Student: The target is the ethyl tert-butyl ether degradation protein EthD.

Target sequence: MITRYALFEGKVKDGHTEAFRKAVIERILPKWKQFPHATDVRISFAESRDEGAPELSMILAINYPDLEAVEEALASPVRAEARAATEAVLAEFFEGRIHHHVMSASEFKL

Starting minibinder: NNSNRVLSPEEEQALIERVFPRFAEVLKANGGYDSEADAYQRFSIMVRSKGGAGISEERIREYFRAALAAQ

All structures and effects here come from computation, not from experiment.

I need a binder at least as good as the starting design, our first reference. Does Q41E with R42I clear that bar?

Tutor: Yes, it is predicted to roughly match it. In the binder's helix 2, Gln41 hydrogen-bonds to the backbone of target His100; Glu41 trades that bond for a salt bridge to target Arg4. Ile42 removes a positive charge near target Arg79 but loses Arg42's hydrogen bond to the target's Leu74 backbone. Gains and losses may cancel, and the reference stays.

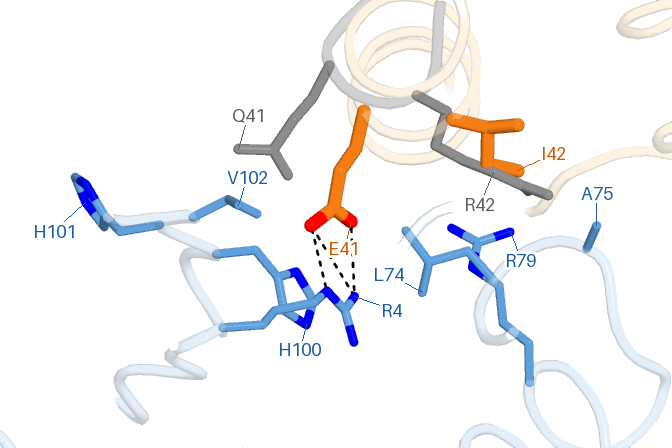
Q41E and R42I, with old side chains gray, new ones orange, and target residues, including Arg4, Arg79 and His100, blue. Dashes in these pictures mark polar contacts in a single prediction; the text counts only contacts that most of the models share.

Student: Does N30Q with Q41E damage the interface?

Tutor: No, predicted binding benefits. In binder helix 1, Asn30 hydrogen-bonds to the target backbone at Ala75, while the longer Gln30 reaches Leu74, Ala75 and Ser76. Glu41 again pairs with target Arg4. Either change could be responsible, and both enter the new reference.

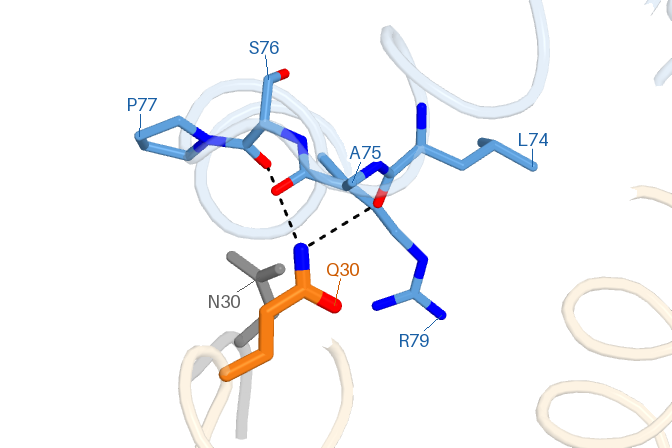
N30Q beside target Leu74, Ala75 and Ser76.

Student: Would Y33F be preferred over that reference?

Tutor: No, the reference is predicted to bind better. Neither ring at this binder loop position steadily touches the target, yet the neighboring Asp34 loses its salt bridge to target Arg79, and helix 1 loses contacts with target Leu74 and Ala75. The tyrosine hydroxyl may help position the loop.

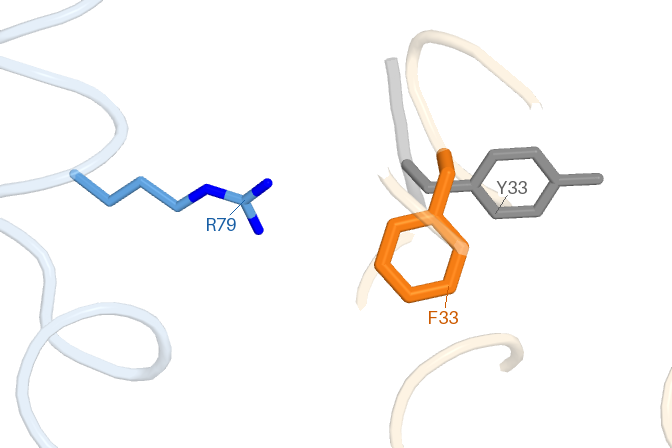
Y33F near target Arg79.

Student: Does binding survive D34Y intact?

Tutor: No, it is predicted to weaken sharply. The binder's loop residue Asp34 forms salt bridges with target Arg79 and Arg83, which a bulky, neutral tyrosine cannot do. That is the likely cause, though the candidate cannot be placed reliably on the target.

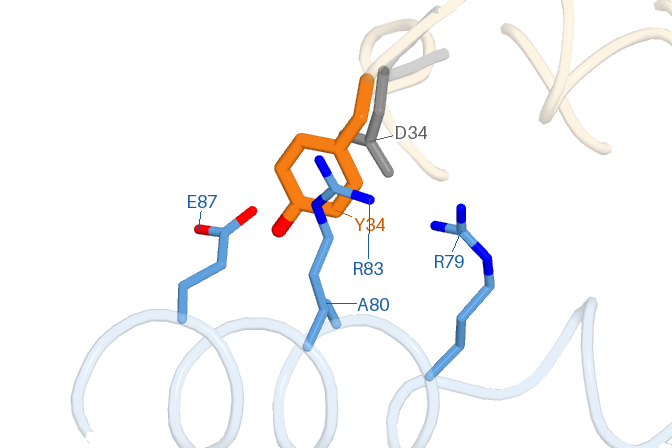
D34Y overlaid on the reference pose, near target Arg79 and Arg83.

Student: What's the effect of I45Y with S49R?

Tutor: Negative, and strongly so in the prediction. In helix 2, Ile45 rests against target Val70 and Glu71, and Ser49 against target Leu67. The larger replacements may crowd this patch, but no dependable complex emerges to show it.

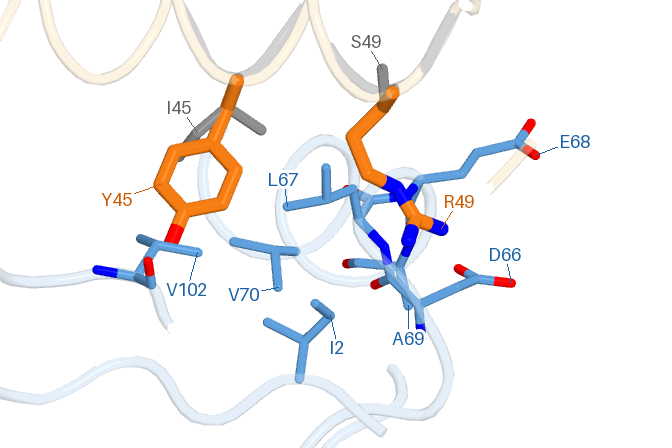
I45Y and S49R overlaid on the reference pose, near target Leu67, Glu68 and Val70.

Student: Does M46L weaken or strengthen binding?

Tutor: It weakens predicted binding. Both side chains touch target Glu71 from helix 2, but with leucine the binder loses contacts at target Leu74, Ala75 and Arg79. A branched side chain may seat the helices differently than flexible methionine does.

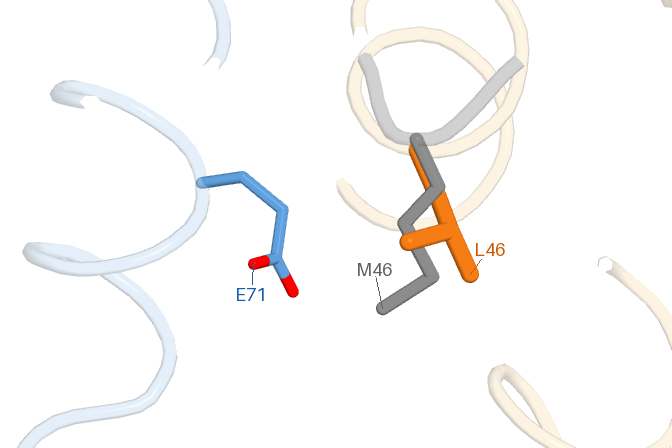
M46L beside target Glu71.

Student: Is P21A at least as good as the reference?

Tutor: Yes, it is predicted to surpass it, and it becomes the reference. Neither residue makes a lasting target contact, so contacts don't explain the gain. Proline tends to disrupt helices, and alanine may steady helix 1.

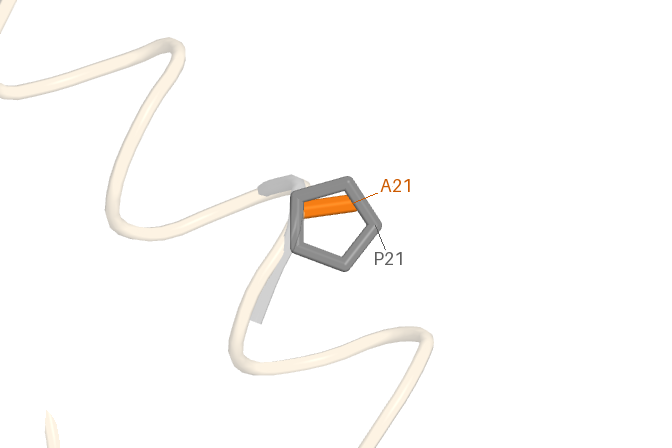
P21A, with no target residue close enough to draw.

Student: Does D34M with M46H harm the interface?

Tutor: Yes, binding is expected to suffer badly, and the bound arrangement is uncertain. Met34 has no charge to offer target Arg79 and Arg83, while His46 puts a polar ring where methionine lies against target Glu71. Their shares of the loss can't be separated.

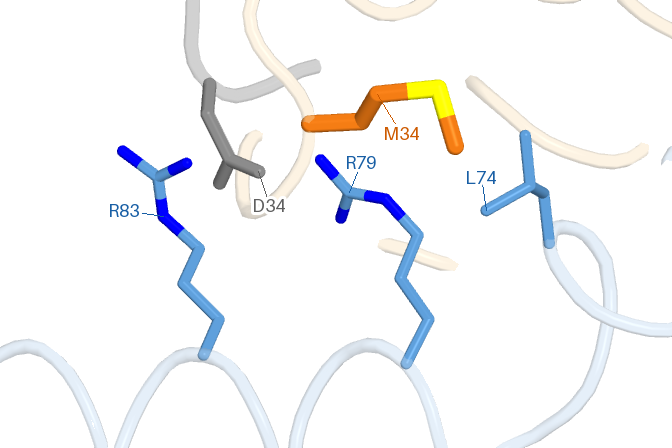
D34M overlaid on the reference pose, near target Leu74, Arg79 and Arg83.

Student: With Ala21 in the binder, would D34Y be preferred?

Tutor: No, the reference is predicted to bind far better. Again the candidate has no trustworthy placement, probably because target Arg79 and Arg83 lose an acidic partner.

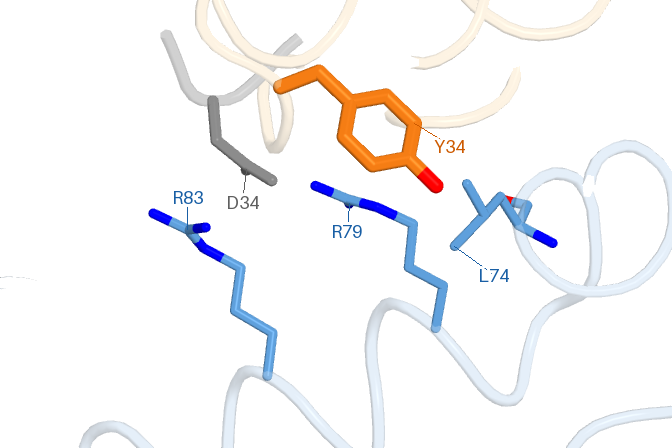
D34Y overlaid on the reference pose, beside target Leu74, Arg79 and Arg83.

Student: Does binding survive R42I alone?

Tutor: Yes, essentially intact in the prediction. Binder Arg42 lies against the like-charged target Arg79, whereas isoleucine settles on target Leu74 and Ala75. Arg79 gains a salt bridge to binder Glu41 but loses one to Asp34. It looks like an even trade, and the reference keeps Arg42.

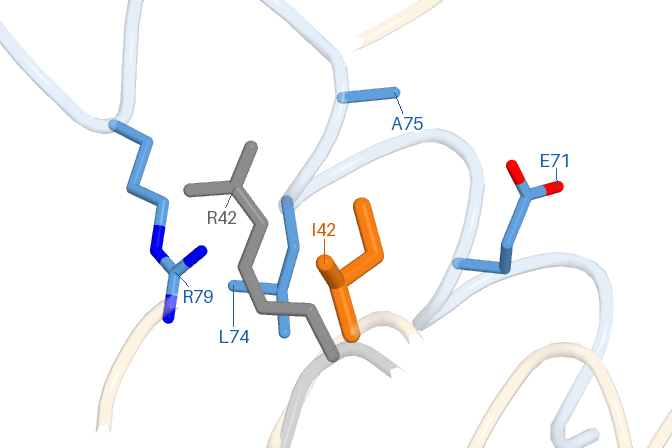
R42I beside target Leu74, Ala75 and Arg79.

Student: In brief, what's the effect of D38Y?

Tutor: The computed effect is very negative. Asp38, in binder helix 2, also forms a salt bridge with target Arg79. Tyrosine removes the charge and adds bulk, either of which might explain why no reliable complex is found.

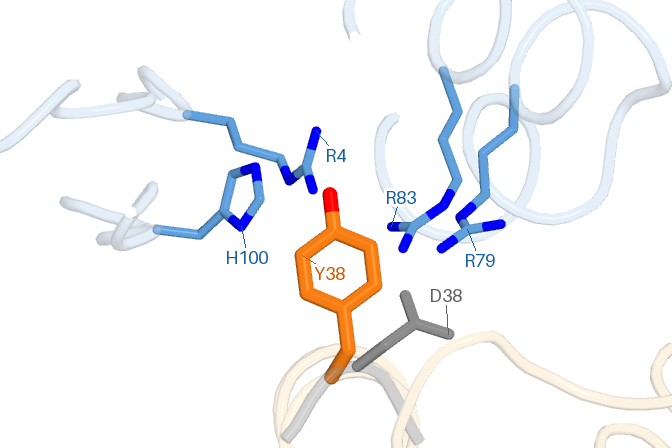
D38Y overlaid on the reference pose, near target Arg4, Arg79 and Arg83.

Student: Does R22K strengthen or weaken binding?

Tutor: It greatly weakens modelled binding. Arg22 in helix 1 forms a salt bridge with target Glu71, but lysine holds no steady contact. Binder Val26 and Gln30 also lose contacts with target Ala75. Since the charge is unchanged, arginine's reach and broad hydrogen-bonding group probably matter.

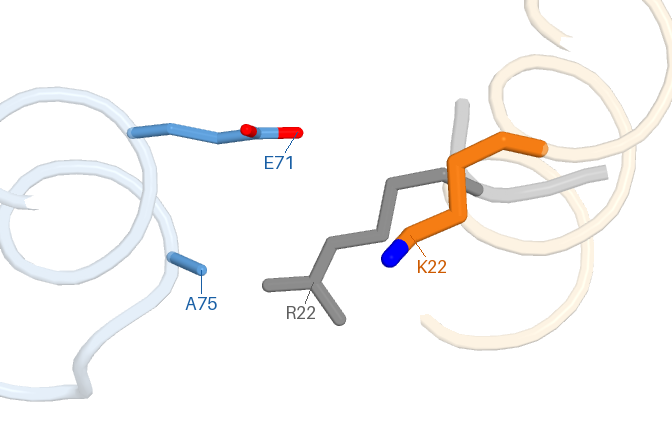
R22K near target Glu71 and Ala75.

Student: Does R42D with S49N at least match the reference?

Tutor: No, it is predicted to fall short. Asp42 turns the like-charge encounter with target Arg79 into a salt bridge, and Asn49 adds hydrogen bonds to target Glu71 and the Leu67 and Glu68 backbone. However, binder Asp34 loses its bridge to Arg79, and Ile45 leaves target Val70. The new bonds may come at the expense of more useful contacts.

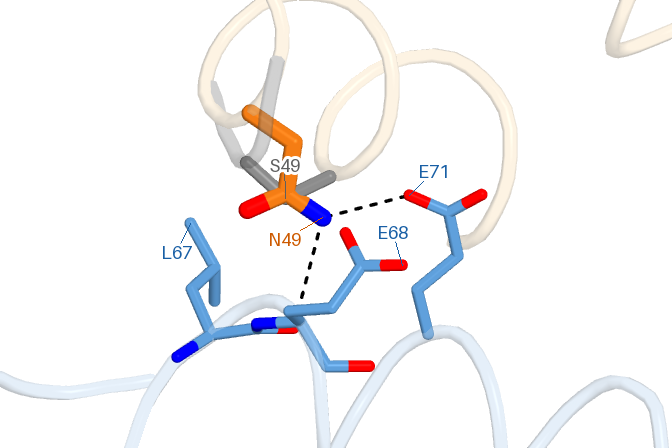
S49N beside target Leu67, Glu68 and Glu71.

Student: Can you tell me whether D34T with I45Y damages the interface?

Tutor: Yes, predicted binding suffers severely. Threonine cannot form Asp34's salt bridges, and tyrosine may not fit where Ile45 meets target Val70, Glu71 and Val102. Without a credible bound structure, both explanations are tentative.

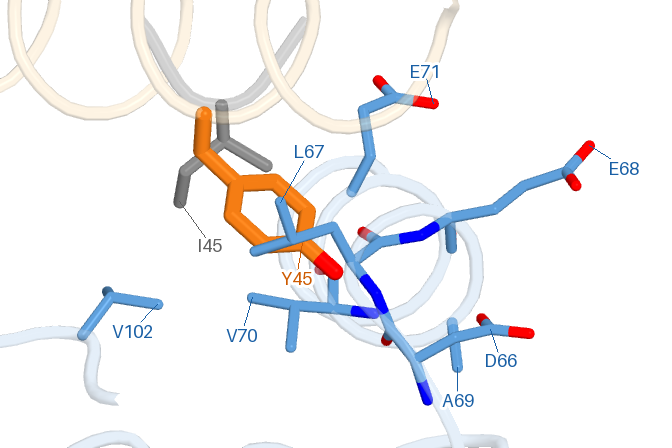
I45Y overlaid on the reference pose, near target Val70, Glu71 and Val102.

Student: Would R42V with S49R be the better choice for engaging the target?

Tutor: No, the reference is expected to bind much better. Val42 touches target Leu74 instead of Arg79, and Arg49 keeps serine's contacts while adding a salt bridge to target Glu71. Binder Gln30 loses its bond to Leu74, and Asp34 its bridge to Arg79, though Asp38 gains contacts. These mixed shifts don't readily explain so large a drop.

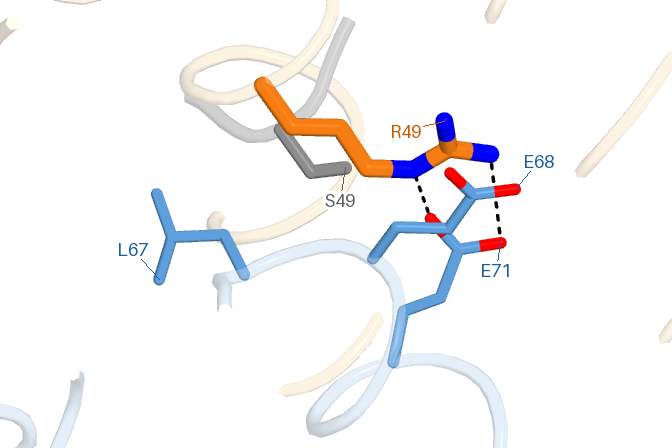
S49R beside target Leu67, Glu68 and Glu71.

Student: Does binding come through L27F intact?

Tutor: Yes, and it is predicted to improve, making this the reference. Neither side chain at this helix 1 position steadily contacts the target. Still, binder Gln30 gains contacts with target Ala75 and Ser76, and Arg42 moves off target Arg79 to hydrogen-bond with the Leu74 backbone. Phenylalanine may adjust the binder's internal packing.

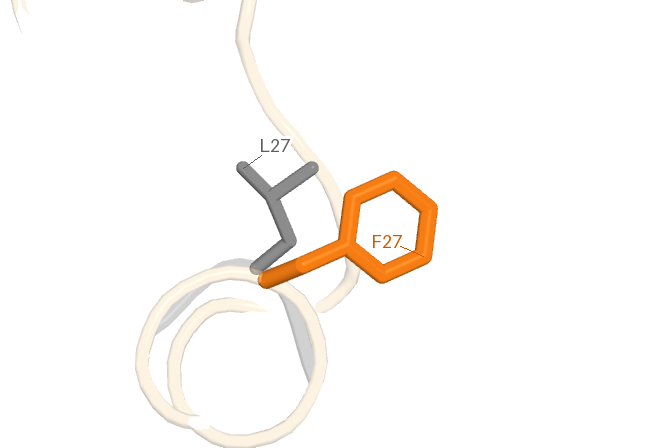
L27F, with no target residue near enough to show.

Student: With Phe27 in the binder, what's the effect of D34Y?

Tutor: Strongly negative for predicted binding, again with no convincing complex. Asp34 still bridges target Arg79 and Arg83 in the reference, and improvements elsewhere apparently cannot replace it.

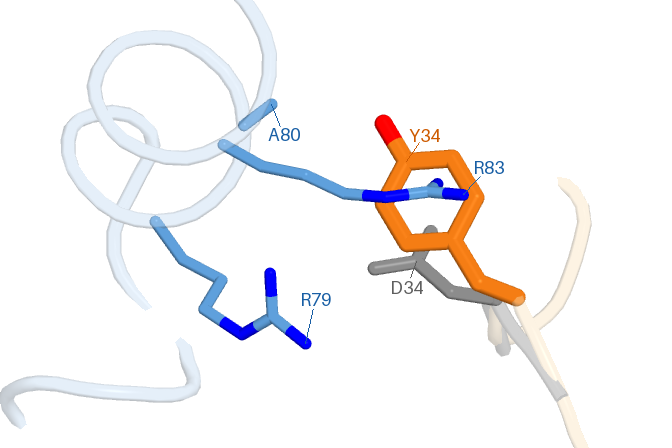
D34Y overlaid on the reference pose, near target Arg79, Ala80 and Arg83.

Student: Does R22N with I45M weaken or strengthen binding?

Tutor: It weakens it greatly in the prediction. Binder Arg22 and Ile45 both lean on target Glu71. Short, neutral asparagine cannot keep the salt bridge, and methionine is more flexible than isoleucine. The candidate's placement is unresolved, so neither change can be singled out.

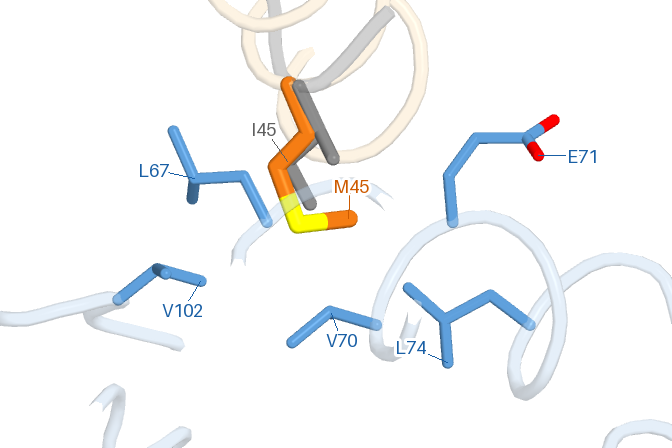
I45M near target Val70, Glu71 and Leu74.

Student: Which design is best overall?

Tutor: The one carrying P21A, L27F, N30Q and Q41E. It is predicted to bind far better than the start, with a confidently modelled interface.

Its sequence: NNSNRVLSPEEEQALIERVFARFAEVFKAQGGYDSEADAYERFSIMVRSKGGAGISEERIREYFRAALAAQ

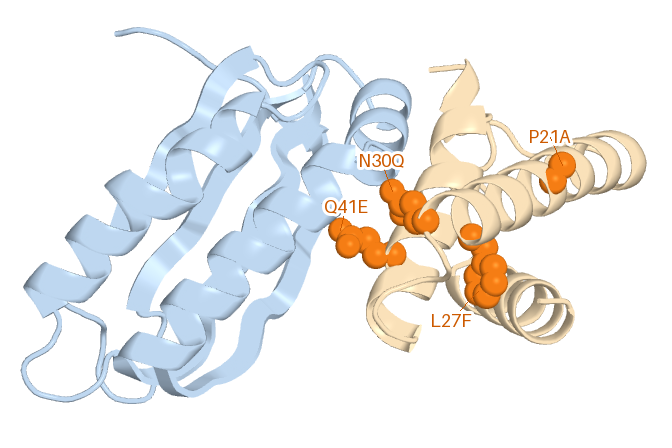
The whole final complex, with the target pale blue, the binder pale orange and the changed side chains as orange spheres.

Student: What does this target want from a binder?

Tutor: The predictions favor acidic side chains facing the target's arginines: binder Asp34 for Arg79 and Arg83, Asp38 for Arg79, and Glu41 for Arg4. They also favor arginine at binder position 22 for target Glu71, and the long amide of Gln30 for the target backbone from Leu74 to Ser76, although Gln30 and Glu41 show their benefit only as a pair.

The binder's hydrophobic Val26, Ile45 and Met46 and its small Ser49 cover the target helix from Leu67 to Ala75. Ala21, Phe27 and Tyr33 seem to help indirectly, while position 42 accepts either arginine or isoleucine.

The predictions argue against giving up the acids at 34 or 38, and even against the mild-looking R22K, Y33F and M46L. Candidates with tyrosine at 45 or arginine at 49 also fare badly, though each carries another change. A new salt bridge is not enough to make a design better, so check what happens to the contacts around it.